The target is a YCII-related domain-containing protein.

Target sequence: MKYLVMVQGTQADYEAMAGKGSADSPAWNEKDMQAMVAFMQKINDDLAESGELVDGQGLTSPARTRHVSLDGEGRPVVTDGPYGETKEVLAGYWVLDCASLERVTEIAARVARCPQPEGAPEYPVVIRPIAGSADEI

Starting nanobody, numbered sequentially along its chain: QVQLQESGGGLVQAGGSLRLSCAGSGRFYRITSFAWFRQAPGKEREFVSSINIIFSKTVYRDSVKGRFTIARDNAANAVYLQMNSLKPEDTAVYYCAAASVFEDVDYWGQGTQVTVSS

A model of the two together, with the target as the first chain:
Amino acid sequence: MKYLVMVQGTQADYEAMAGKGSADSPAWNEKDMQAMVAFMQKINDDLAESGELVDGQGLTSPARTRHVSLDGEGRPVVTDGPYGETKEVLAGYWVLDCASLERVTEIAARVARCPQPEGAPEYPVVIRPIAGSADEI
Amino acid sequence: QVQLQESGGGLVQAGGSLRLSCAGSGRFYRITSFAWFRQAPGKEREFVSSINIIFSKTVYRDSVKGRFTIARDNAANAVYLQMNSLKPEDTAVYYCAAASVFEDVDYWGQGTQVTVSS
Repeated sequence: MKYLVMVQGTQADYEAMAGKGSADSPAWNEKDMQAMVAFMQKINDDLAESGELVDGQGLTSPARTRHVSLDGEGRPVVTDGPYGETKEVLAGYWVLDCASLERVTEIAARVARCPQPEGAPEYPVVIRPIAGSADEI
Repeated sequence: QVQLQESGGGLVQAGGSLRLSCAGSGRFYRITSFAWFRQAPGKEREFVSSINIIFSKTVYRDSVKGRFTIARDNAANAVYLQMNSLKPEDTAVYYCAAASVFEDVDYWGQGTQVTVSS
């Protein structure tokens, strides 16, 4: 069964990882970045070896977001830019093909251990089962 | 504050091979992806290949698939482009580019000349 596994972040977190710390999120130094990259590379390599990795991406900062809505006449209304500095948004995801929810929960717990600097905000790793074409509508 | 330096360009006969290298320095540790672009005289710069270094995920321009391979070298803070079965239409200046999901600035190297003679 396929699962969407999601990590969250804010504009403040992205700025902190670029080296611009704030009261909301401490700056990341070279060692912090190297530790995170090595940890994530190992997880992704292991998932590729097991055949569980279908897809995975990191997303750019919320500052590069485009919002599209419709007005009362059905015409597109477009706005660009970030949510608020502390609004949690999707920062990255995996699509995993795992034997069970228990297995994908183990993977998410491993993701949640990813190194980060002291005082960094923490958010849950979110799992959503992906509807199957034959089994679900 | 990232500096990129390409190397490995040169003159080669059609059907030959070259390996380009892109070495990074400065705040290189914040880079999450690399790409190769090329520009032939009188043409616009075009995408060749990219790699996401977190997922080891690669993308290739259709005309180079099966001939070119992009890879990272974790030990050397470098990205390579292995170019096999080179054709005269591959003649261009090849540029390394780098980007980060955490920064809104792309970085570019100065380019290296690749010339494929028929």

All complexes described here were modeled, and every binding outcome is a prediction rather than a measurement.

The first mutant changed phenylalanine 102 to tyrosine in the binder's CDR3 and was, by the model, about as likely to bind as the starting design. The ring still lay against target Tyr14, Met17 and Met33, and an added contact with Ala18 brought no clear gain. The starting design remained the template, the best design so far and the basis for the next mutant.

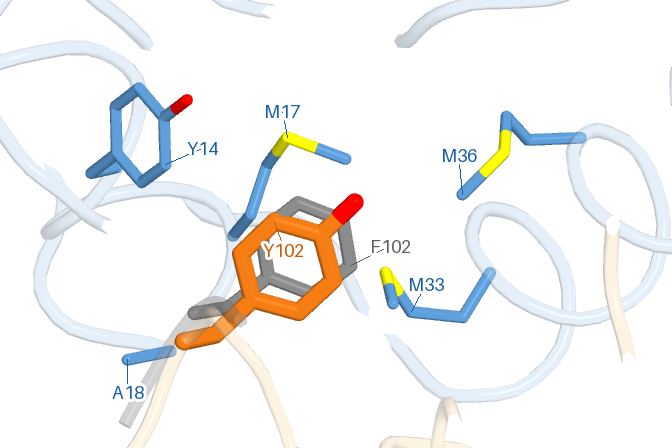
Phenylalanine 102 (gray) to tyrosine (orange), with target Tyr14, Met17, Ala18 and Met33 in blue. In every panel, a dashed line is a polar contact in that particular model; the text goes by what most predictions agree on, which may be fewer bonds.

Changing arginine 30 to leucine in CDR1 made the nanobody more likely to bind, by the model. Arginine had hydrogen-bonded to the target backbone at Met17, Ala18 and Trp28 and touched Ala18 and Met33; leucine kept only the Met33 contact. A compact nonpolar side chain may suit that methionine better than a charged one, which is costly to pull out of water. This mutant became the template.

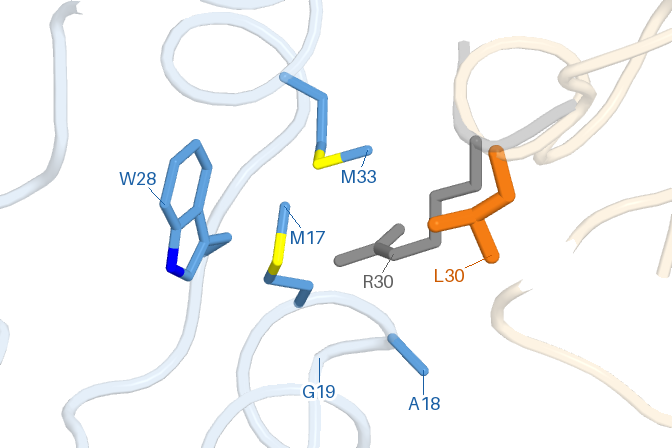
Arginine 30 to leucine, with target Met17, Ala18, Trp28 and Met33.

A double mutant, phenylalanine 55 to isoleucine in CDR2 and aspartate 104 to glutamate in CDR3, was predicted less likely to bind. Phe55 had rested against target Asn44, Gly56, Gln57 and Trp94, whereas isoleucine reached only Asn44. Glutamate still touched target Arg64 but lost aspartate's salt bridge to it. This mutant alone could not separate the two losses.

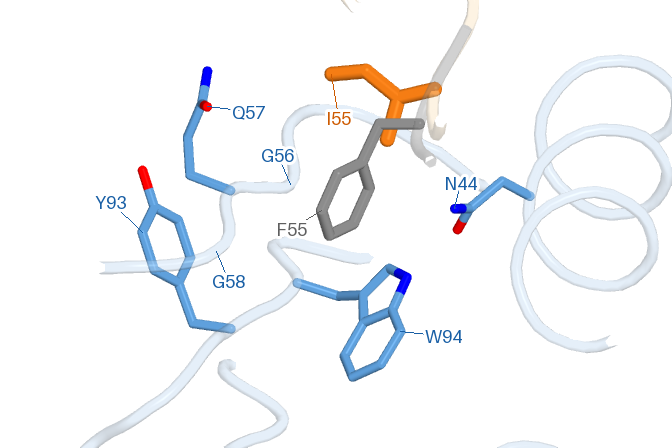
Phenylalanine 55 to isoleucine, with target Asn44, Gly56, Gln57 and Trp94.

Mutating phenylalanine 55 to glutamine also lowered the modeled likelihood of binding. Of the ring's target partners, only Gly56 remained, suggesting that a flexible polar chain could not replace a broad aromatic face.

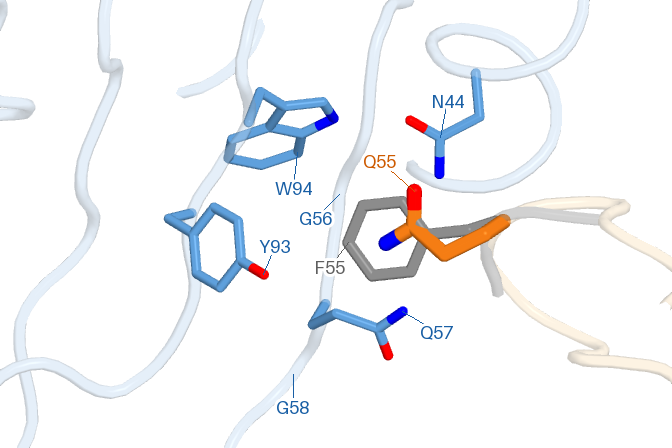
Phenylalanine 55 to glutamine, with target Asn44, Gly56, Gln57 and Trp94.

With arginine 27 to phenylalanine in CDR1, the model found binding far less likely. Arginine's hydrogen bond to the backbone of target Ala18 disappeared, and the ring found no lasting partner. Binder Val101, Phe102 and Asp104 also lost their packing against target Leu59, Met33 and Arg64, respectively, so Arg27 may help seat CDR3 as well as its own loop.

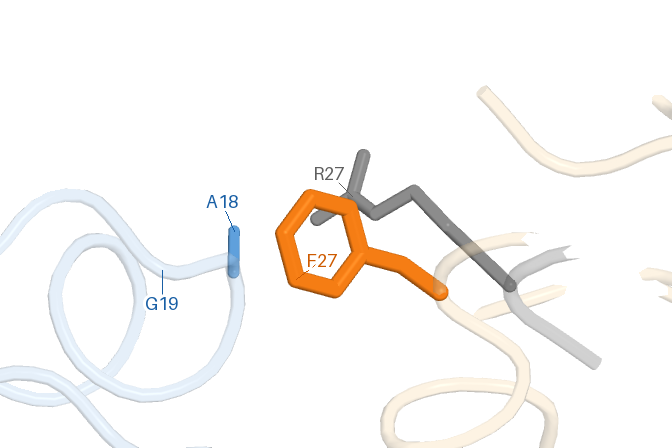
Arginine 27 to phenylalanine, with target Ala18 and Gly19.

The mutation of phenylalanine 55 to threonine left the nanobody far less likely to bind, by the model. Threonine touched target Asp55 instead of the ring's partners, and the binder shifted. Its Val101 gained contact with target Gly58, but hydrogen bonds to target Ala18 and Gln41 were lost, along with packing on Val37. The large ring probably helped fix the binder's orientation.

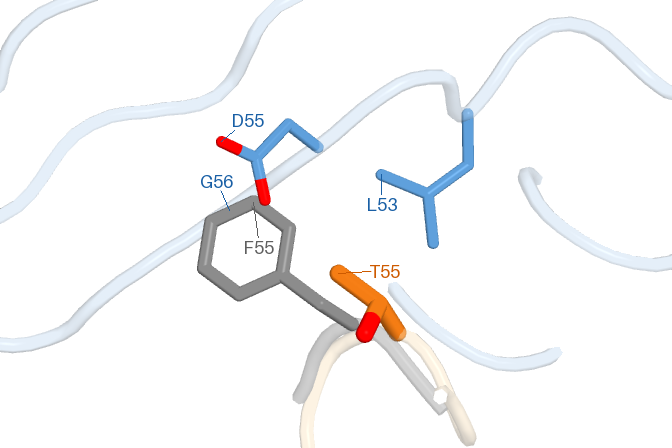
Phenylalanine 55 to threonine, with the old binder laid onto the new pose beside target Leu53, Asp55 and Gly56.

Next came leucine 30 to glutamine, which the model judged less likely to bind. Glutamine left target Met33 to touch Ala18 and hydrogen-bond to its backbone. Elsewhere, binder Asp104 gained a hydrogen bond to target Ser61, while binder Ile54 lost target Val37. As with arginine, polar bonds from position 30 seemed worth less than leucine's nonpolar fit.

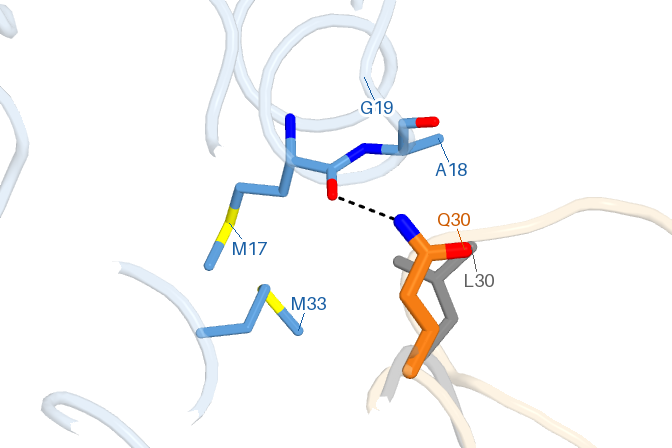
Leucine 30 to glutamine, with target Met17, Ala18 and Met33.

Changing isoleucine 54 to histidine in CDR2 made predicted binding far less likely. Isoleucine had leaned on target Val37 while its backbone hydrogen-bonded to Asn44; histidine traded both for packing and a hydrogen bond with target Gln41. CDR1 gained contacts with target Glu30, but binder Arg27, Ile53 and Phe55 lost their links to target Ala18, Gln41 and Trp94, respectively. The polar ring apparently unsettled much of the interface.

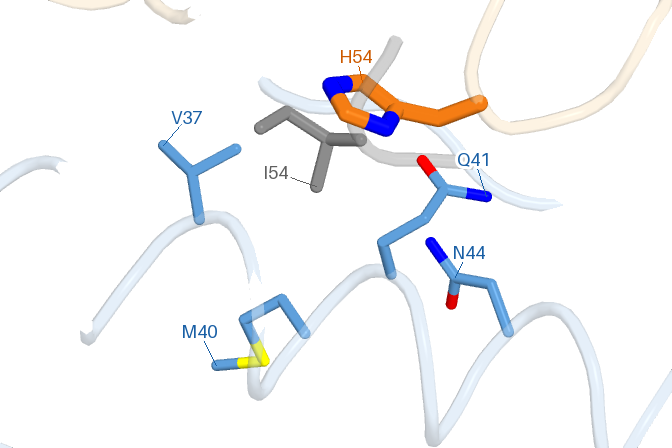
Isoleucine 54 to histidine, with target Val37, Met40, Gln41 and Asn44.

In CDR3, valine 101 to asparagine left the modeled chance of binding about the same. Asparagine kept valine's contact with target Leu59, adding a hydrogen bond to the target backbone at Gly58 and a backbone-to-backbone bond with Ser61. The new bonds may only have repaid the cost of shedding water, and the template kept valine.

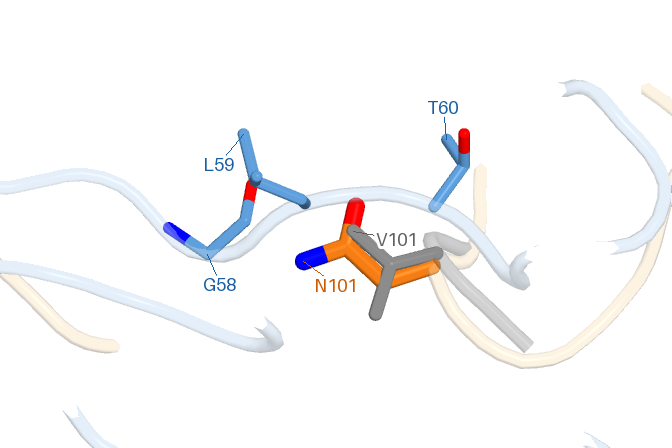
Valine 101 to asparagine, with target Gly58, Leu59 and Thr60.

On its own, aspartate 104 to glutamate was about as likely to bind as the template, by the model, and was not adopted. Contact with target Arg64 survived without the salt bridge. That bridge therefore looked dispensable, pointing to position 55 as the likelier cause of the earlier double mutant's decline.

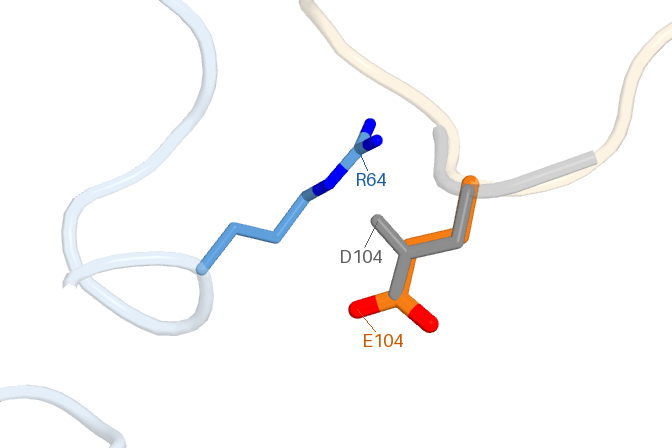
Aspartate 104 to glutamate, with target Arg64.

Pairing arginine 27 to tyrosine with isoleucine 54 to leucine gave a mutant predicted less likely to bind. Leucine preserved the contacts with target Val37 and Asn44, but tyrosine only grazed target Ala18 and Gly19, without arginine's hydrogen bond. CDR3 again lost packing on target Leu59 and Met33. This resembled the earlier loss of Arg27, although neither mutation was tested alone.

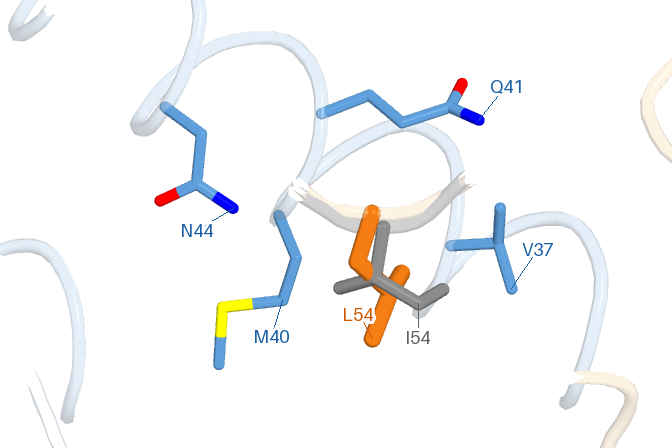
Isoleucine 54 to leucine, with target Val37, Met40, Gln41 and Asn44.

The model rated phenylalanine 102 to isoleucine less likely to bind. Isoleucine kept target Met17 and gained Ala18 but no longer reached Tyr14 or Met33, and binder Asp104 exchanged its salt bridge for a hydrogen bond to target Ser61. Spanning this hydrophobic patch seemed to take an aromatic ring.

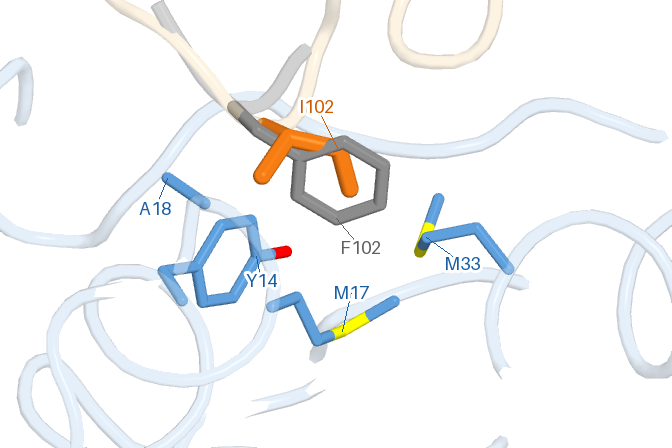
Phenylalanine 102 to isoleucine, with target Tyr14, Met17, Ala18 and Met33.

Together, valine 101 to asparagine and phenylalanine 102 to tyrosine made binding more likely, by the model. Asn101 again bonded to the target backbone at Gly58 and Ser61, and now touched Thr60 as well as Leu59. Tyr102 kept the ring's contacts with target Tyr14, Met17 and Met33. Neither mutation had helped alone, so they may cooperate, though tyrosine had been tested before Leu30 was present. Both entered the template.

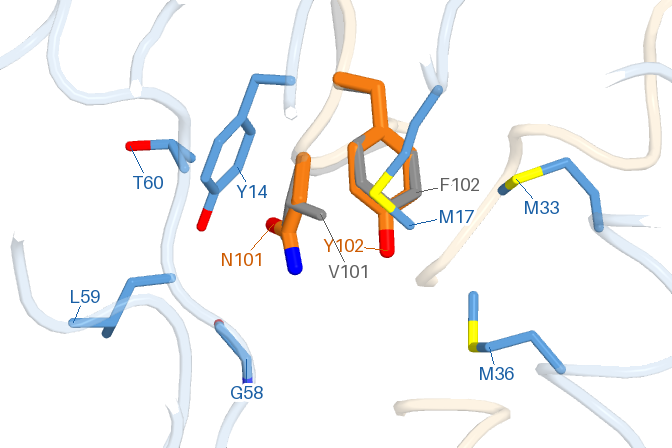
Valine 101 to asparagine and phenylalanine 102 to tyrosine, with target Tyr14, Met17, Met33, Gly58, Leu59 and Thr60.

Shortening isoleucine 53 to valine in CDR2 made no clear difference to the predicted likelihood of binding. The hydrogen bond to target Gln41 persisted, presumably because it came from the binder's backbone. Framework residues Arg72 and Asn74 lost their contacts with target Gln41, and Arg72 its salt bridge to target Asp45, at little apparent cost. Isoleucine stayed.

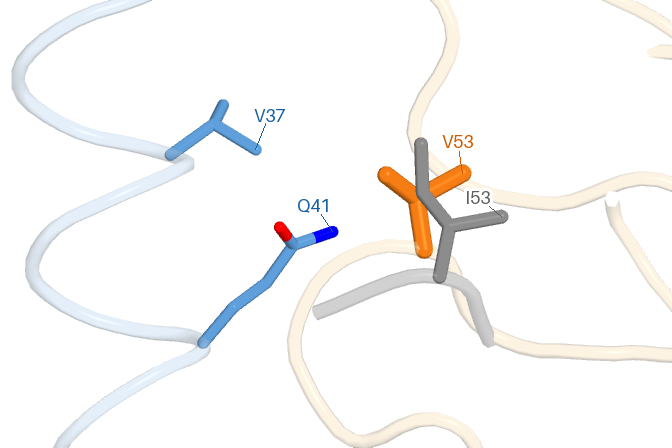
Isoleucine 53 to valine, with target Val37 and Gln41.

Also in CDR2, serine 56 to lysine was about as likely to bind as the template, by the model. Serine had only brushed target Asp45, whereas lysine formed a salt bridge with it and lay against Gln41. Packing on target Met40 and Ala18 appeared elsewhere, but binder Arg72 and Asn74 lost their hold on the residues lysine now touched. This looked like an even trade and was not carried forward.

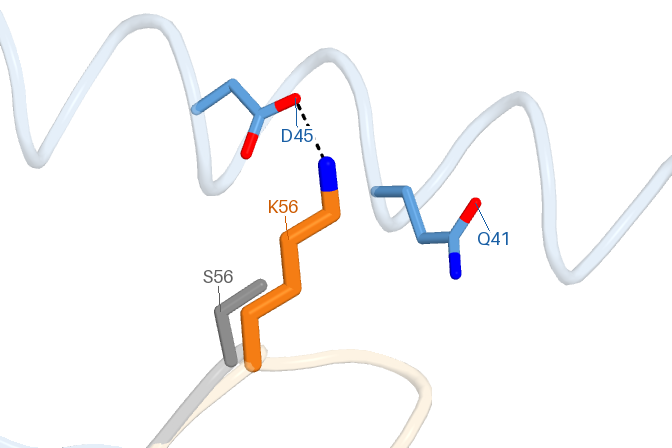
Serine 56 to lysine, with target Gln41 and Asp45.

Mutating tyrosine 102 to glutamate made the nanobody far less likely to bind in the model. Glutamate touched only target Ala18, abandoning Tyr14, Met17 and Met33, and binder Asn101 lost its bond to target Gly58. A negative charge was probably a poor substitute for a ring on this nonpolar surface.

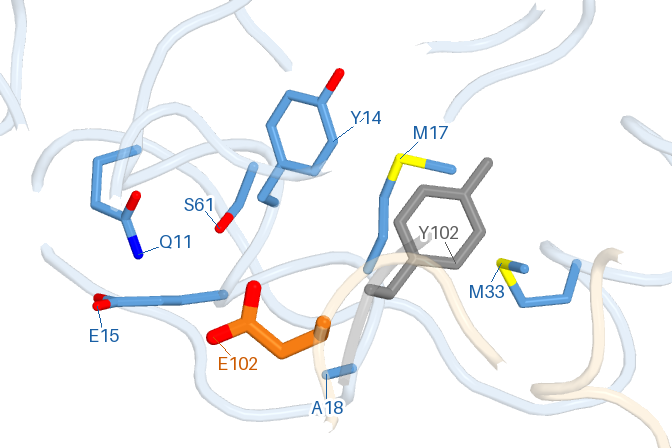
Tyrosine 102 to glutamate, with target Tyr14, Met17, Ala18 and Met33.

With phenylalanine 34 to tyrosine in CDR1, the nanobody was predicted more likely to bind. Neither residue made lasting contact with the target, so the contacts did not explain the gain. The mutant became the template.

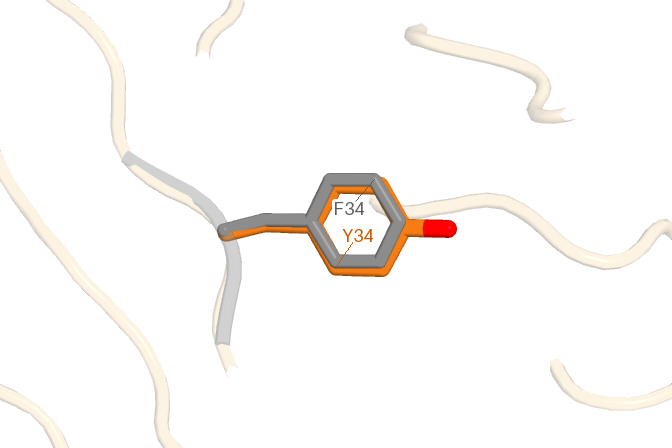
Phenylalanine 34 to tyrosine, with no target residue near enough to be drawn.

Enlarging leucine 30 to phenylalanine made binding far less likely, by the model. In this template leucine touched target Ala18 and Met33; the ring kept only Met33. The backbone of binder Glu103 gained a hydrogen bond to target Arg64, while the framework contacts with target Gln41 and Asp45 vanished. Losing those had been tolerated before, so excess bulk at position 30 was a plausible cause.

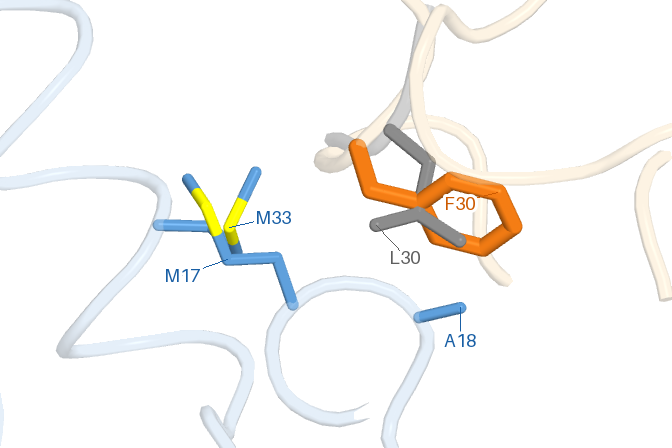
Leucine 30 to phenylalanine, with target Met17, Ala18 and Met33.

The best design overall carried arginine 30 to leucine, phenylalanine 34 to tyrosine, valine 101 to asparagine and phenylalanine 102 to tyrosine. By the model, it was far more likely to bind than the starting nanobody, and its interface was predicted with confidence.

Final sequence: QVQLQESGGGLVQAGGSLRLSCAGSGRFYLITSYAWFRQAPGKEREFVSSINIIFSKTVYRDSVKGRFTIARDNAANAVYLQMNSLKPEDTAVYYCAAASNYEDVDYWGQGTQVTVSS

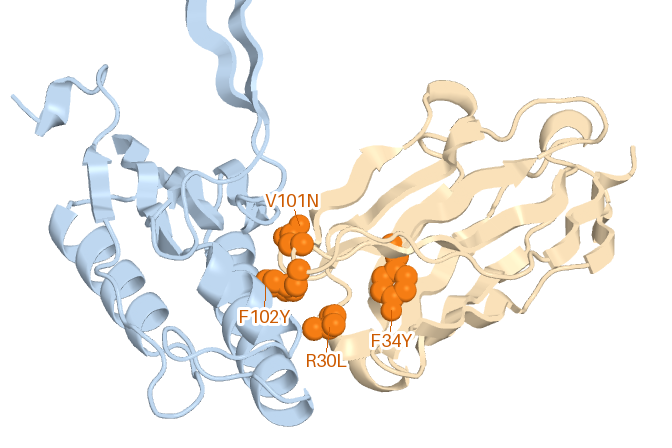
The final complex, with the target in pale blue, the binder in pale orange and the mutated side chains as orange spheres.

The predictions favored a binder with two aromatic anchors: phenylalanine at 55 against target Asn44, Gly56, Gln57 and Trp94, and tyrosine or phenylalanine at 102 across target Tyr14, Met17 and Met33. Around these they favored medium-sized aliphatic side chains, Leu30 on target Met33 and Ile54 on target Val37. Polar residues suited two spots where the target backbone offered hydrogen bonds: binder Arg27 at target Ala18, and binder Asn101, when paired with Tyr102, at target Gly58 and Ser61. Tyrosine was preferred at binder position 34 for no visible reason, while the changes tried at 53, 56 and 104 mattered little.

The predictions argued against smaller or nonaromatic replacements for either anchor, an aromatic ring at 27, histidine at 54, and a polar or bulkier residue at 30. Extra hydrogen bonds and salt bridges did not by themselves raise the modeled chance of binding, and it tended to fall when they displaced nonpolar packing.